The target was an FHA (forkhead-associated) domain protein from Bacteroides. Its site comprised strand residues from the middle and C-terminal end of the chain, together with neighbouring loops, and the binder was a 122-residue nanobody. All structures and changes in binding were computed, not measured.

Target sequence: MGNGAVIGRRKGDYVSAFASQGYVSGTHARLQKSASGQWEIVDLDSTNGTFVNGNRLSPNVPAVFSIGDIVRIANLDFKVE

Starting nanobody, numbered sequentially along the chain: QVQLVETGGGLVQAGGSLRLSCAASGNAGTVLITGWYRQAPGKQRELVAAILDDGSKLYADSVQGRFTISRDNAKNAVYLQMNSLTPEDTAVYFCNAIYQPAANPDETNSYWGQGTQVTVSS

Folding the sequences together gives this model.
């Protein structure tokens, strides 16, 4: 688990923000820090996927994101700056 | 334990600006993420912006380019500068912070403020 925040409609640190987002899985993704301290996102085998710059992430494989990227949680886009 | 207090809400005309502040007090370890959320009447709470411990910022598409999140570590405060406001931005705005406790670095703890009302009139 480490230093992460779980994104999901029914579980995690952000349920309040995602509870009504029908395309977001109950346990969707995790924001976490790698061993080197870089922020990364992990898809938790979500139904509608987690994407970085349009590229769908493989489940449970961490992806680093950087300034300029667009992170998509199901149908919701977040610009990294 | 940490207490978060939001201030800066109020009534503003469309096209105007407001600056929200989220002040943290207490002790809960190292802050990893601080974020601003909003909830309009009849709607669910949504993430607006977040700032990560490395300074990276996340913005929802609906506010990108209009809102700016920033942090002042000396004041233990996070701010949301809101420009070009429209009536659709009317909501209660909540601050959230996620901490890594020093005693249990494999855990995270989440804290919420009580919210501040922003009303944008046409």
């Amino acid at each position: 688990m480490g230093n992460g925040a779980v994104i999901g409609r029914r579980k995690g640190d952000y349920v309040s923000a995602f509870a009504s987002q029908g395309y977001v899985s109950g346990t969707h993704a995790r924001l976490q820090k790698s061993a080197s301290g870089q922020w990364e996102i992990v898809d938790l085998d979500s139904t509608n996927g987690t994407f970085v710059n349009g590229n769908r992430l493989s489940p449970n494989v961490p992806a680093v994101f950087s300034i300029g990227d667009i992170v998509r949680i199901a149908n919701l886009d977040f610009k990294v700056e | 334990q940490v207490q978060l207090v939001e201030t800066g809400g109020g009534l503003v005309q469309a096209g105007g600006s407001l600056r929200l502040s989220c002040a943290a007090s207490g002790n809960a370890g190292t802050v990893l993420i601080t974020g601003w959320y909003r909830q309009a009447p009849g709607k669910q709470r949504e993430l607006v912006a977040a700032i990560l411990d490395d300074g990276s910022k996340l913005y929802a598409d609906s506010v990108q380019g209009r809102f700016t999140i920033s942090r002042d570590n000396a004041k233990n405060a996070v701010y949301l500068q809101m420009n070009s406001l429209t009536p659709e931005d009317t909501a209660v705005y909540f601050c959230n912070a996620i901490y890594q406790p020093a005693a249990n670095p494999d855990e995270t703890n989440s804290y919420w403020g009580q919210g501040t009302q922003v009303t944008v009139s046409s």

In the starting model, CDR1 and CDR2 gathered around target Trp39, while binder Lys57, Tyr59 and Asp61 formed backbone hydrogen bonds with the target's C-terminal strand. Framework residues covered target Phe78 and, with CDR3, met the N-terminal loops. Each mutant was made from, and compared with, the best design so far, termed the current lead.

The CDR3 substitution Ala103Thr left the ranking essentially unchanged and was not kept. Neither side chain made a lasting contact with the target, so the added hydroxyl had no evident partner there.

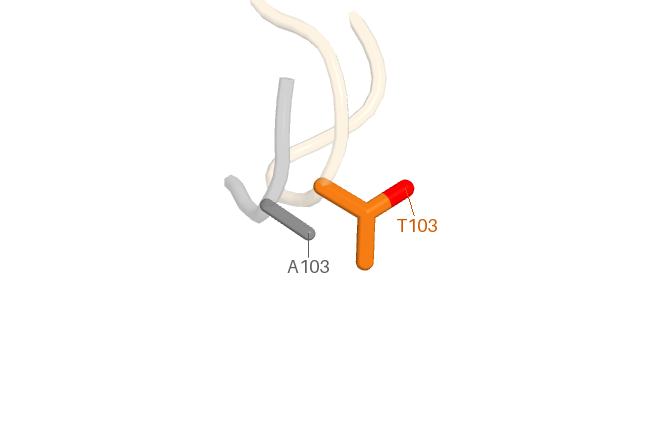
Ala103Thr, with the old side chain gray and the new one orange; target residues, blue in the close-ups, are too distant to appear here. In every panel, a dashed line is a polar contact in that particular model; the description keeps to bonds found in a majority of the models.

Pro105Ser with Thr108Ser also ranked level with the starting design, which remained the lead. Binder position 105 lost a faint contact with target Asn3, and position 108 exchanged a hydrogen bond to the target's Gly4 backbone for one to its Asp13, apparently an even trade.

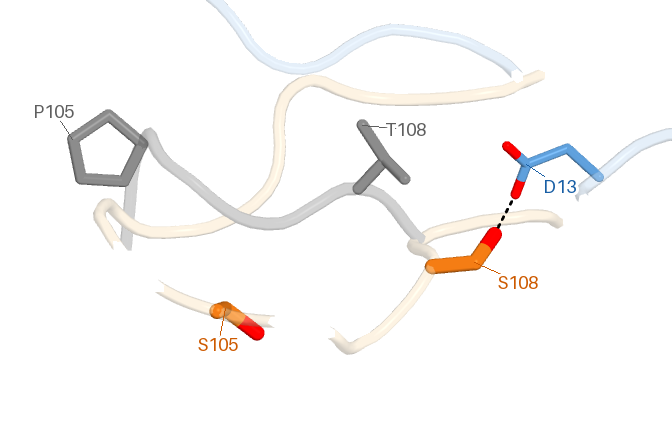
Thr108Ser and Pro105Ser with target Asp13, the old binder superimposed on the new pose.

Leu52Ile, in CDR2, ranked far lower. The leucine had rested against target Trp39 and Phe65, whereas the mutant could not be placed reliably. Isoleucine is similarly hydrophobic but branches nearer the backbone, suggesting that this aromatic patch was sensitive to side-chain shape.

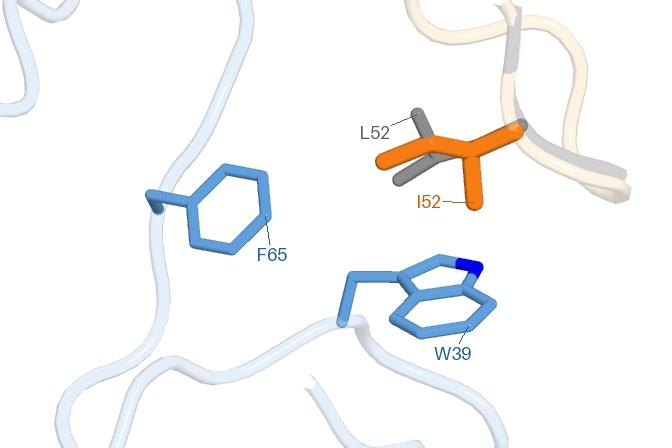
Leu52Ile with target Trp39 and Phe65.

Leu52Arg combined with Tyr59Phe was strongly disfavored by the calculation, and no dependable binding mode emerged. Binder Tyr59 had lain against target Glu81 and bonded to target Lys79 through the backbone, as phenylalanine also could. A charge beside target Trp39 and Phe65 was therefore the likelier cause, although the substitutions were not separated.

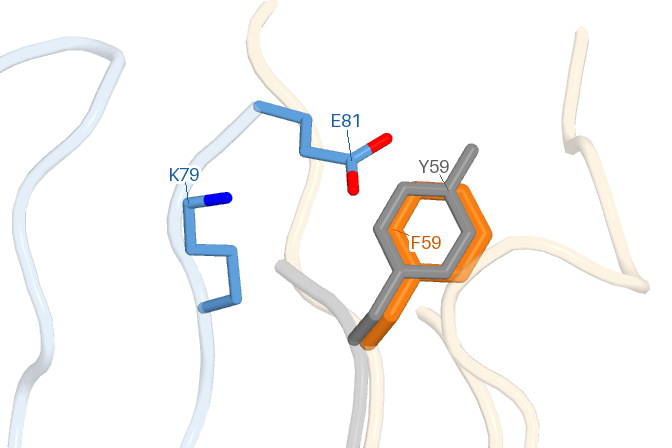
Tyr59Phe with target Lys79 and Glu81.

Asn109Leu, in CDR3, outperformed the starting design in silico and became the current lead. Neither residue engaged the target steadily, but the nanobody shifted: its Leu47 met target Phe18 and its Asp61 settled against target Asp77. Meanwhile, binder Tyr37, Gln44 and Asp53 lost packing against target Tyr14, Ser20 and Lys33, respectively, though the last pair kept its salt bridge. The benefit seemed indirect, perhaps arising from the conformation of CDR3.

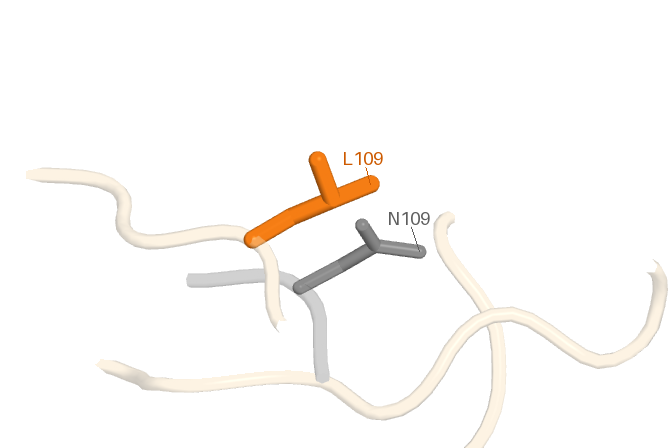
Asn109Leu, with no target residue near enough to draw.

The mutant carrying Asp54Gly and Asp106Ser ranked lower than this new lead. A marginal contact between binder position 54 and target Trp39 disappeared, and binder Ser106 only grazed target Gly2. The pose moved, restoring packing on target Tyr14 and Ser20 but losing that on Phe18, and binder Asp53 traded its packing and hydrogen bond with target Trp39 for a backbone hydrogen bond. Glycine may have loosened the CDR2 turn, but its effect was not isolated.

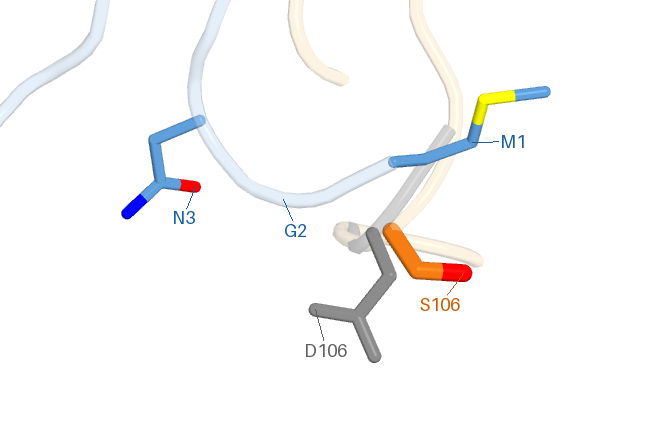
Asp106Ser with target Met1, Gly2 and Asn3.

Gly55Tyr underperformed in silico. Despite its bulk, the tyrosine merely brushed target Glu81, as glycine had, and binder Asp61 lost its packing against target Asp77. The turn may have needed glycine's backbone freedom.

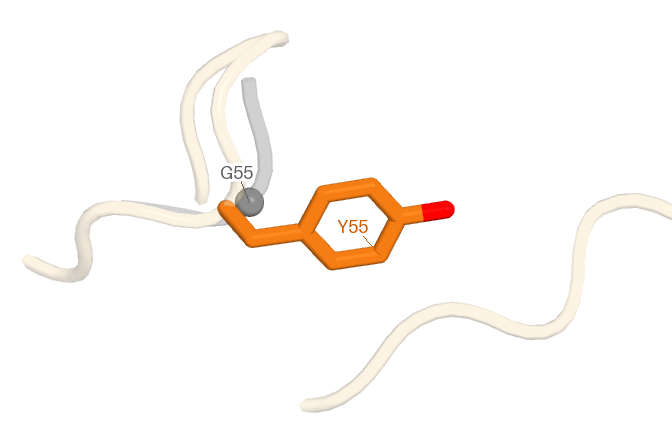
Gly55Tyr, with no target residue within drawing range.

The calculation disfavored Thr30Ser, in CDR1. Neither residue held a stable target contact, yet the packing changes that had accompanied Asn109Leu were reversed, including the gains at target Phe18 and Asp77. The contacts did not reveal why removing a methyl group moved the binder.

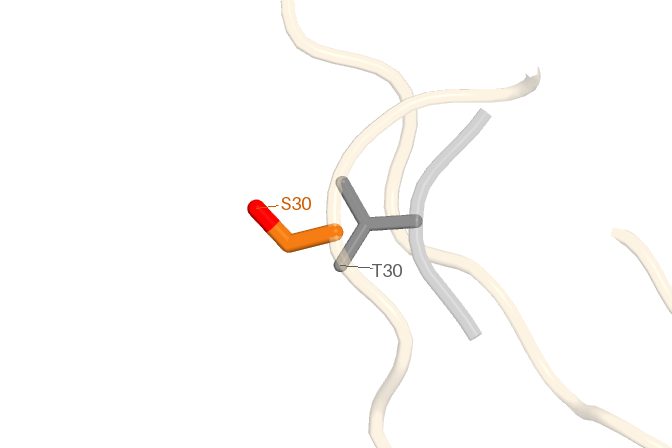
Thr30Ser, with no target residue close enough to show.

Leu52Phe together with Leu58Val ranked lower. Binder Phe52 retained target Trp39 and Phe65 and added Leu31, while binder Val58 retained target Val80 and added Phe18. In the shifted pose, CDR3 also gained packing on target Val6 and backbone hydrogen bonds to target Gly4 and Ile7. However, binder Asp53 no longer lay against target Trp39. That loss, or crowding by the larger ring, may have outweighed the added contacts.

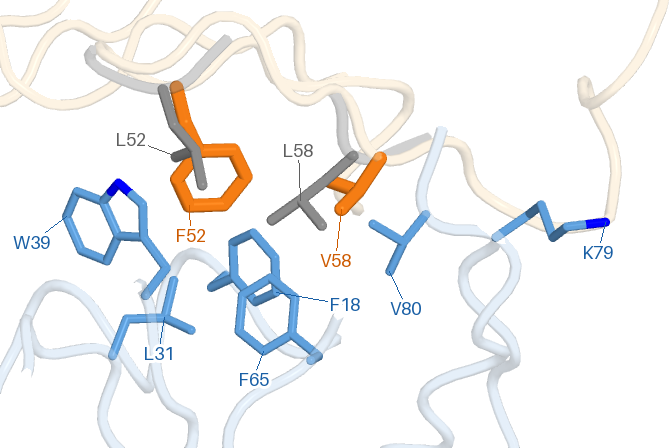
Leu52Phe and Leu58Val with target Phe18, Leu31, Trp39, Phe65, Lys79 and Val80.

Asp54Arg underperformed by a wide margin in silico. The aspartate had only skimmed target Trp39, and the arginine formed a hydrogen bond to the backbone of target Gly37, so the contacts alone did not explain the drop. One possibility was that a positive charge suited the neighbourhood of target Lys33 poorly.

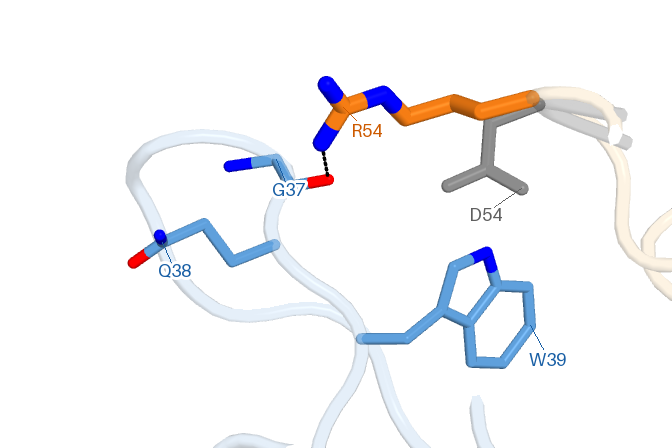
Asp54Arg with target Gly37, Gln38 and Trp39.

Pairing Ile33Leu with Leu52Tyr gave a much lower ranking and no credible model of the complex. Both original binder residues had leaned on target Trp39, with Leu52 also reaching target Phe65. Altered branching and a large ring with a polar tip could each have spoiled this fit.

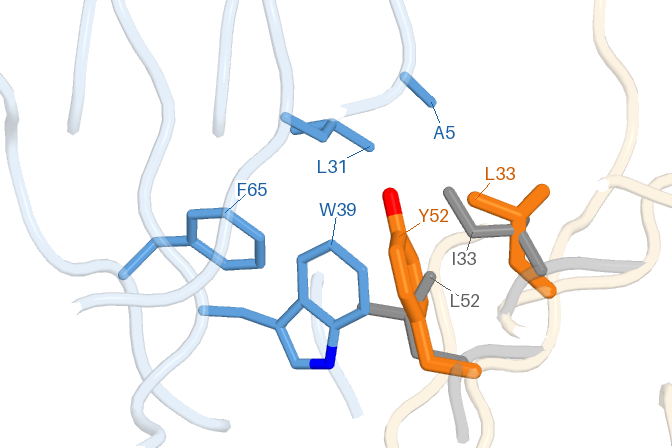
Leu52Tyr and Ile33Leu superimposed on the earlier design's pose, with target Ala5, Leu31, Trp39 and Phe65.

Asp53Gly was heavily disfavored by the calculation. The aspartate had formed a salt bridge with target Lys33 while both hydrogen bonding to and resting on target Trp39; without it, the binder's position became uncertain. This single substitution suggested that the side chain anchored CDR2, although added flexibility may also have contributed.

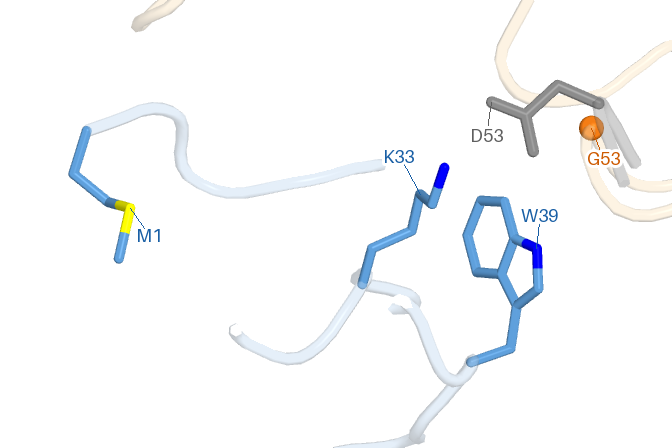
Asp53Gly with target Met1, Lys33 and Trp39.

Leu32Ile, in CDR1, ranked below the current lead. Both isomers contacted target Trp39, but the pose changed, bringing binder Asp54 onto that tryptophan and removing the packing of binder Asp61 against target Asp77. A small change in shape thus appeared to propagate across the interface.

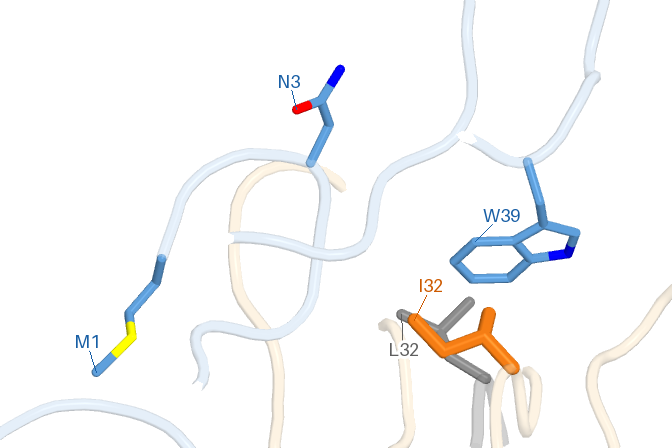
Leu32Ile with target Met1, Asn3 and Trp39.

With Asp53Thr and Leu58Ile, the design ranked far lower and had no well-defined pose. Threonine could not replace the salt bridge to target Lys33, consistent with the glycine result, but isoleucine might also have disturbed the contact that binder Leu58 had made with target Val80.

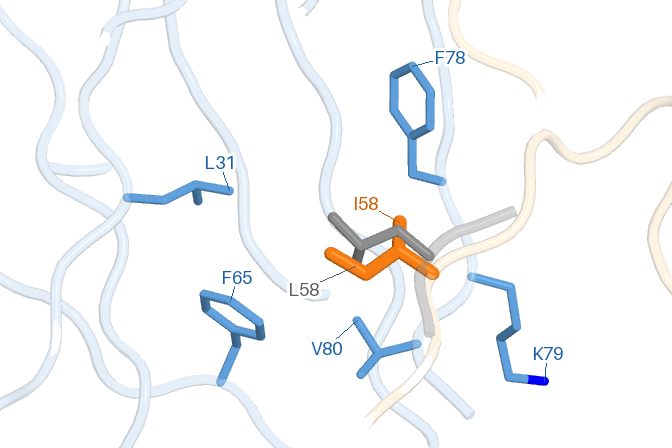
Leu58Ile with target Leu31, Phe65, Phe78, Lys79 and Val80.

Ala28Gly with Ser56Thr was favored by the calculation, and both substitutions joined Asn109Leu in the current lead. Binder position 28 had no persistent target contact before or after. Binder Ser56 had lightly touched target Glu81, whereas in the adjusted pose threonine also brushed target Phe65 and Val80. Its extra methyl group may have suited this hydrophobic edge, but a change in CDR1 flexibility could equally have helped.

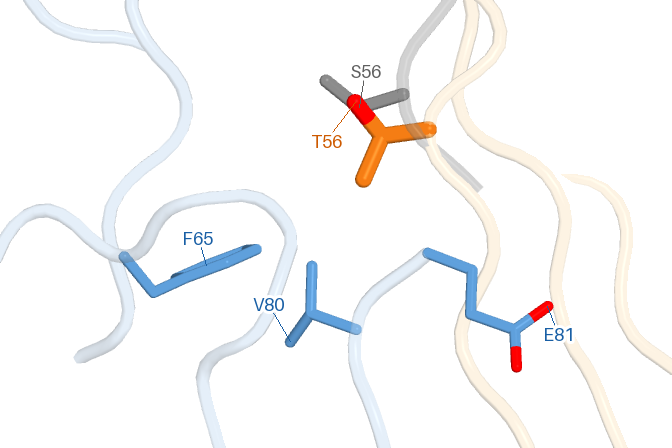
Ser56Thr with target Phe65, Val80 and Glu81.

Leu58Glu plus Leu109Tyr greatly underperformed that lead in silico, leaving no trustworthy pose. Binder Leu58 had sat against target Val80, where burying a carboxylate would probably be costly. Binder Leu109 had lacked a steady contact, but that position had already influenced the ranking, so the tyrosine could not be discounted.

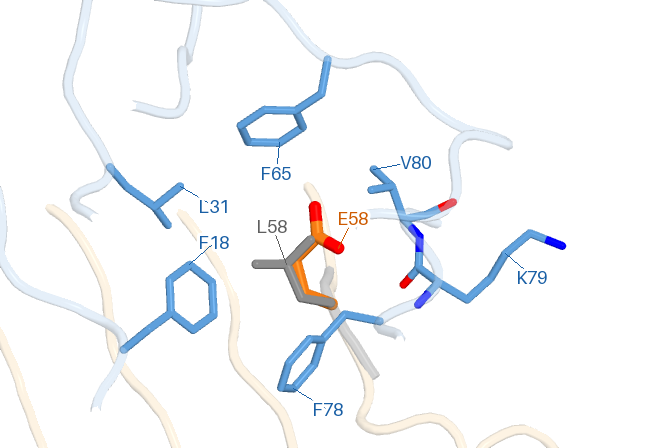
Leu58Glu superimposed on the earlier design's pose, with target Phe18, Leu31, Phe65, Phe78, Lys79 and Val80.

Tyr59Leu ranked on a par with the current lead and was not adopted. Leucine preserved the backbone hydrogen bond to target Lys79 and the packing against target Glu81, implying that the aromatic ring was dispensable. New contacts from binder Leu32, Ile98 and Thr108 to target Tyr14, Ile7 and Gly8, respectively, brought no clear advantage.

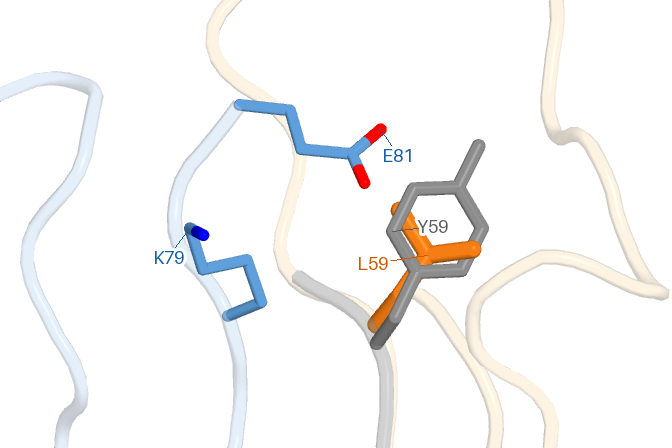
Tyr59Leu with target Lys79 and Glu81.

The best design overall therefore carried Ala28Gly, Ser56Thr and Asn109Leu. It ranked far higher than the starting nanobody, and its interface was predicted with moderate confidence.

Final sequence: QVQLVETGGGLVQAGGSLRLSCAASGNGGTVLITGWYRQAPGKQRELVAAILDDGTKLYADSVQGRFTISRDNAKNAVYLQMNSLTPEDTAVYFCNAIYQPAANPDETLSYWGQGTQVTVSS

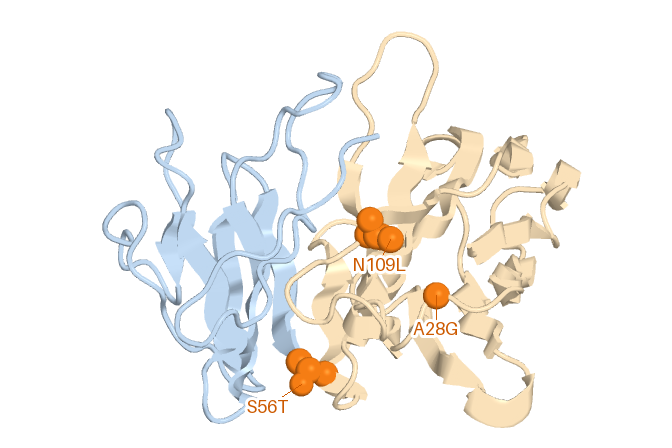
The final complex, with the target pale blue, the binder pale orange and the side chains that differ from the start as orange spheres.

Taken together, the predictions favored a binder that fitted closely around target Trp39. This meant leucine at binder position 52 against the target's Trp39 and Phe65, aspartate at 53 to engage its Lys33 and Trp39, and the binder's aliphatic Leu32 and Ile33 alongside. Binder residues 57, 59 and 61 paired with the target's C-terminal strand through the backbone, with either tyrosine or leucine acceptable at 59. Hydrophobic support came from binder Leu58 on target Val80 and binder Leu47 on target Phe18 and Phe78, although the former was varied only in combination and the latter was never varied.

The calculations disfavored isoleucine at binder positions 32 and 52, glycine at 53, arginine at 54, tyrosine at 55 and serine at 30, as well as every double mutant that replaced Leu52, Asp53, Asp54 or Leu58. They favored leaving this core intact and adjusting its periphery, with leucine at 109 and the pairing of glycine at 28 with threonine at 56.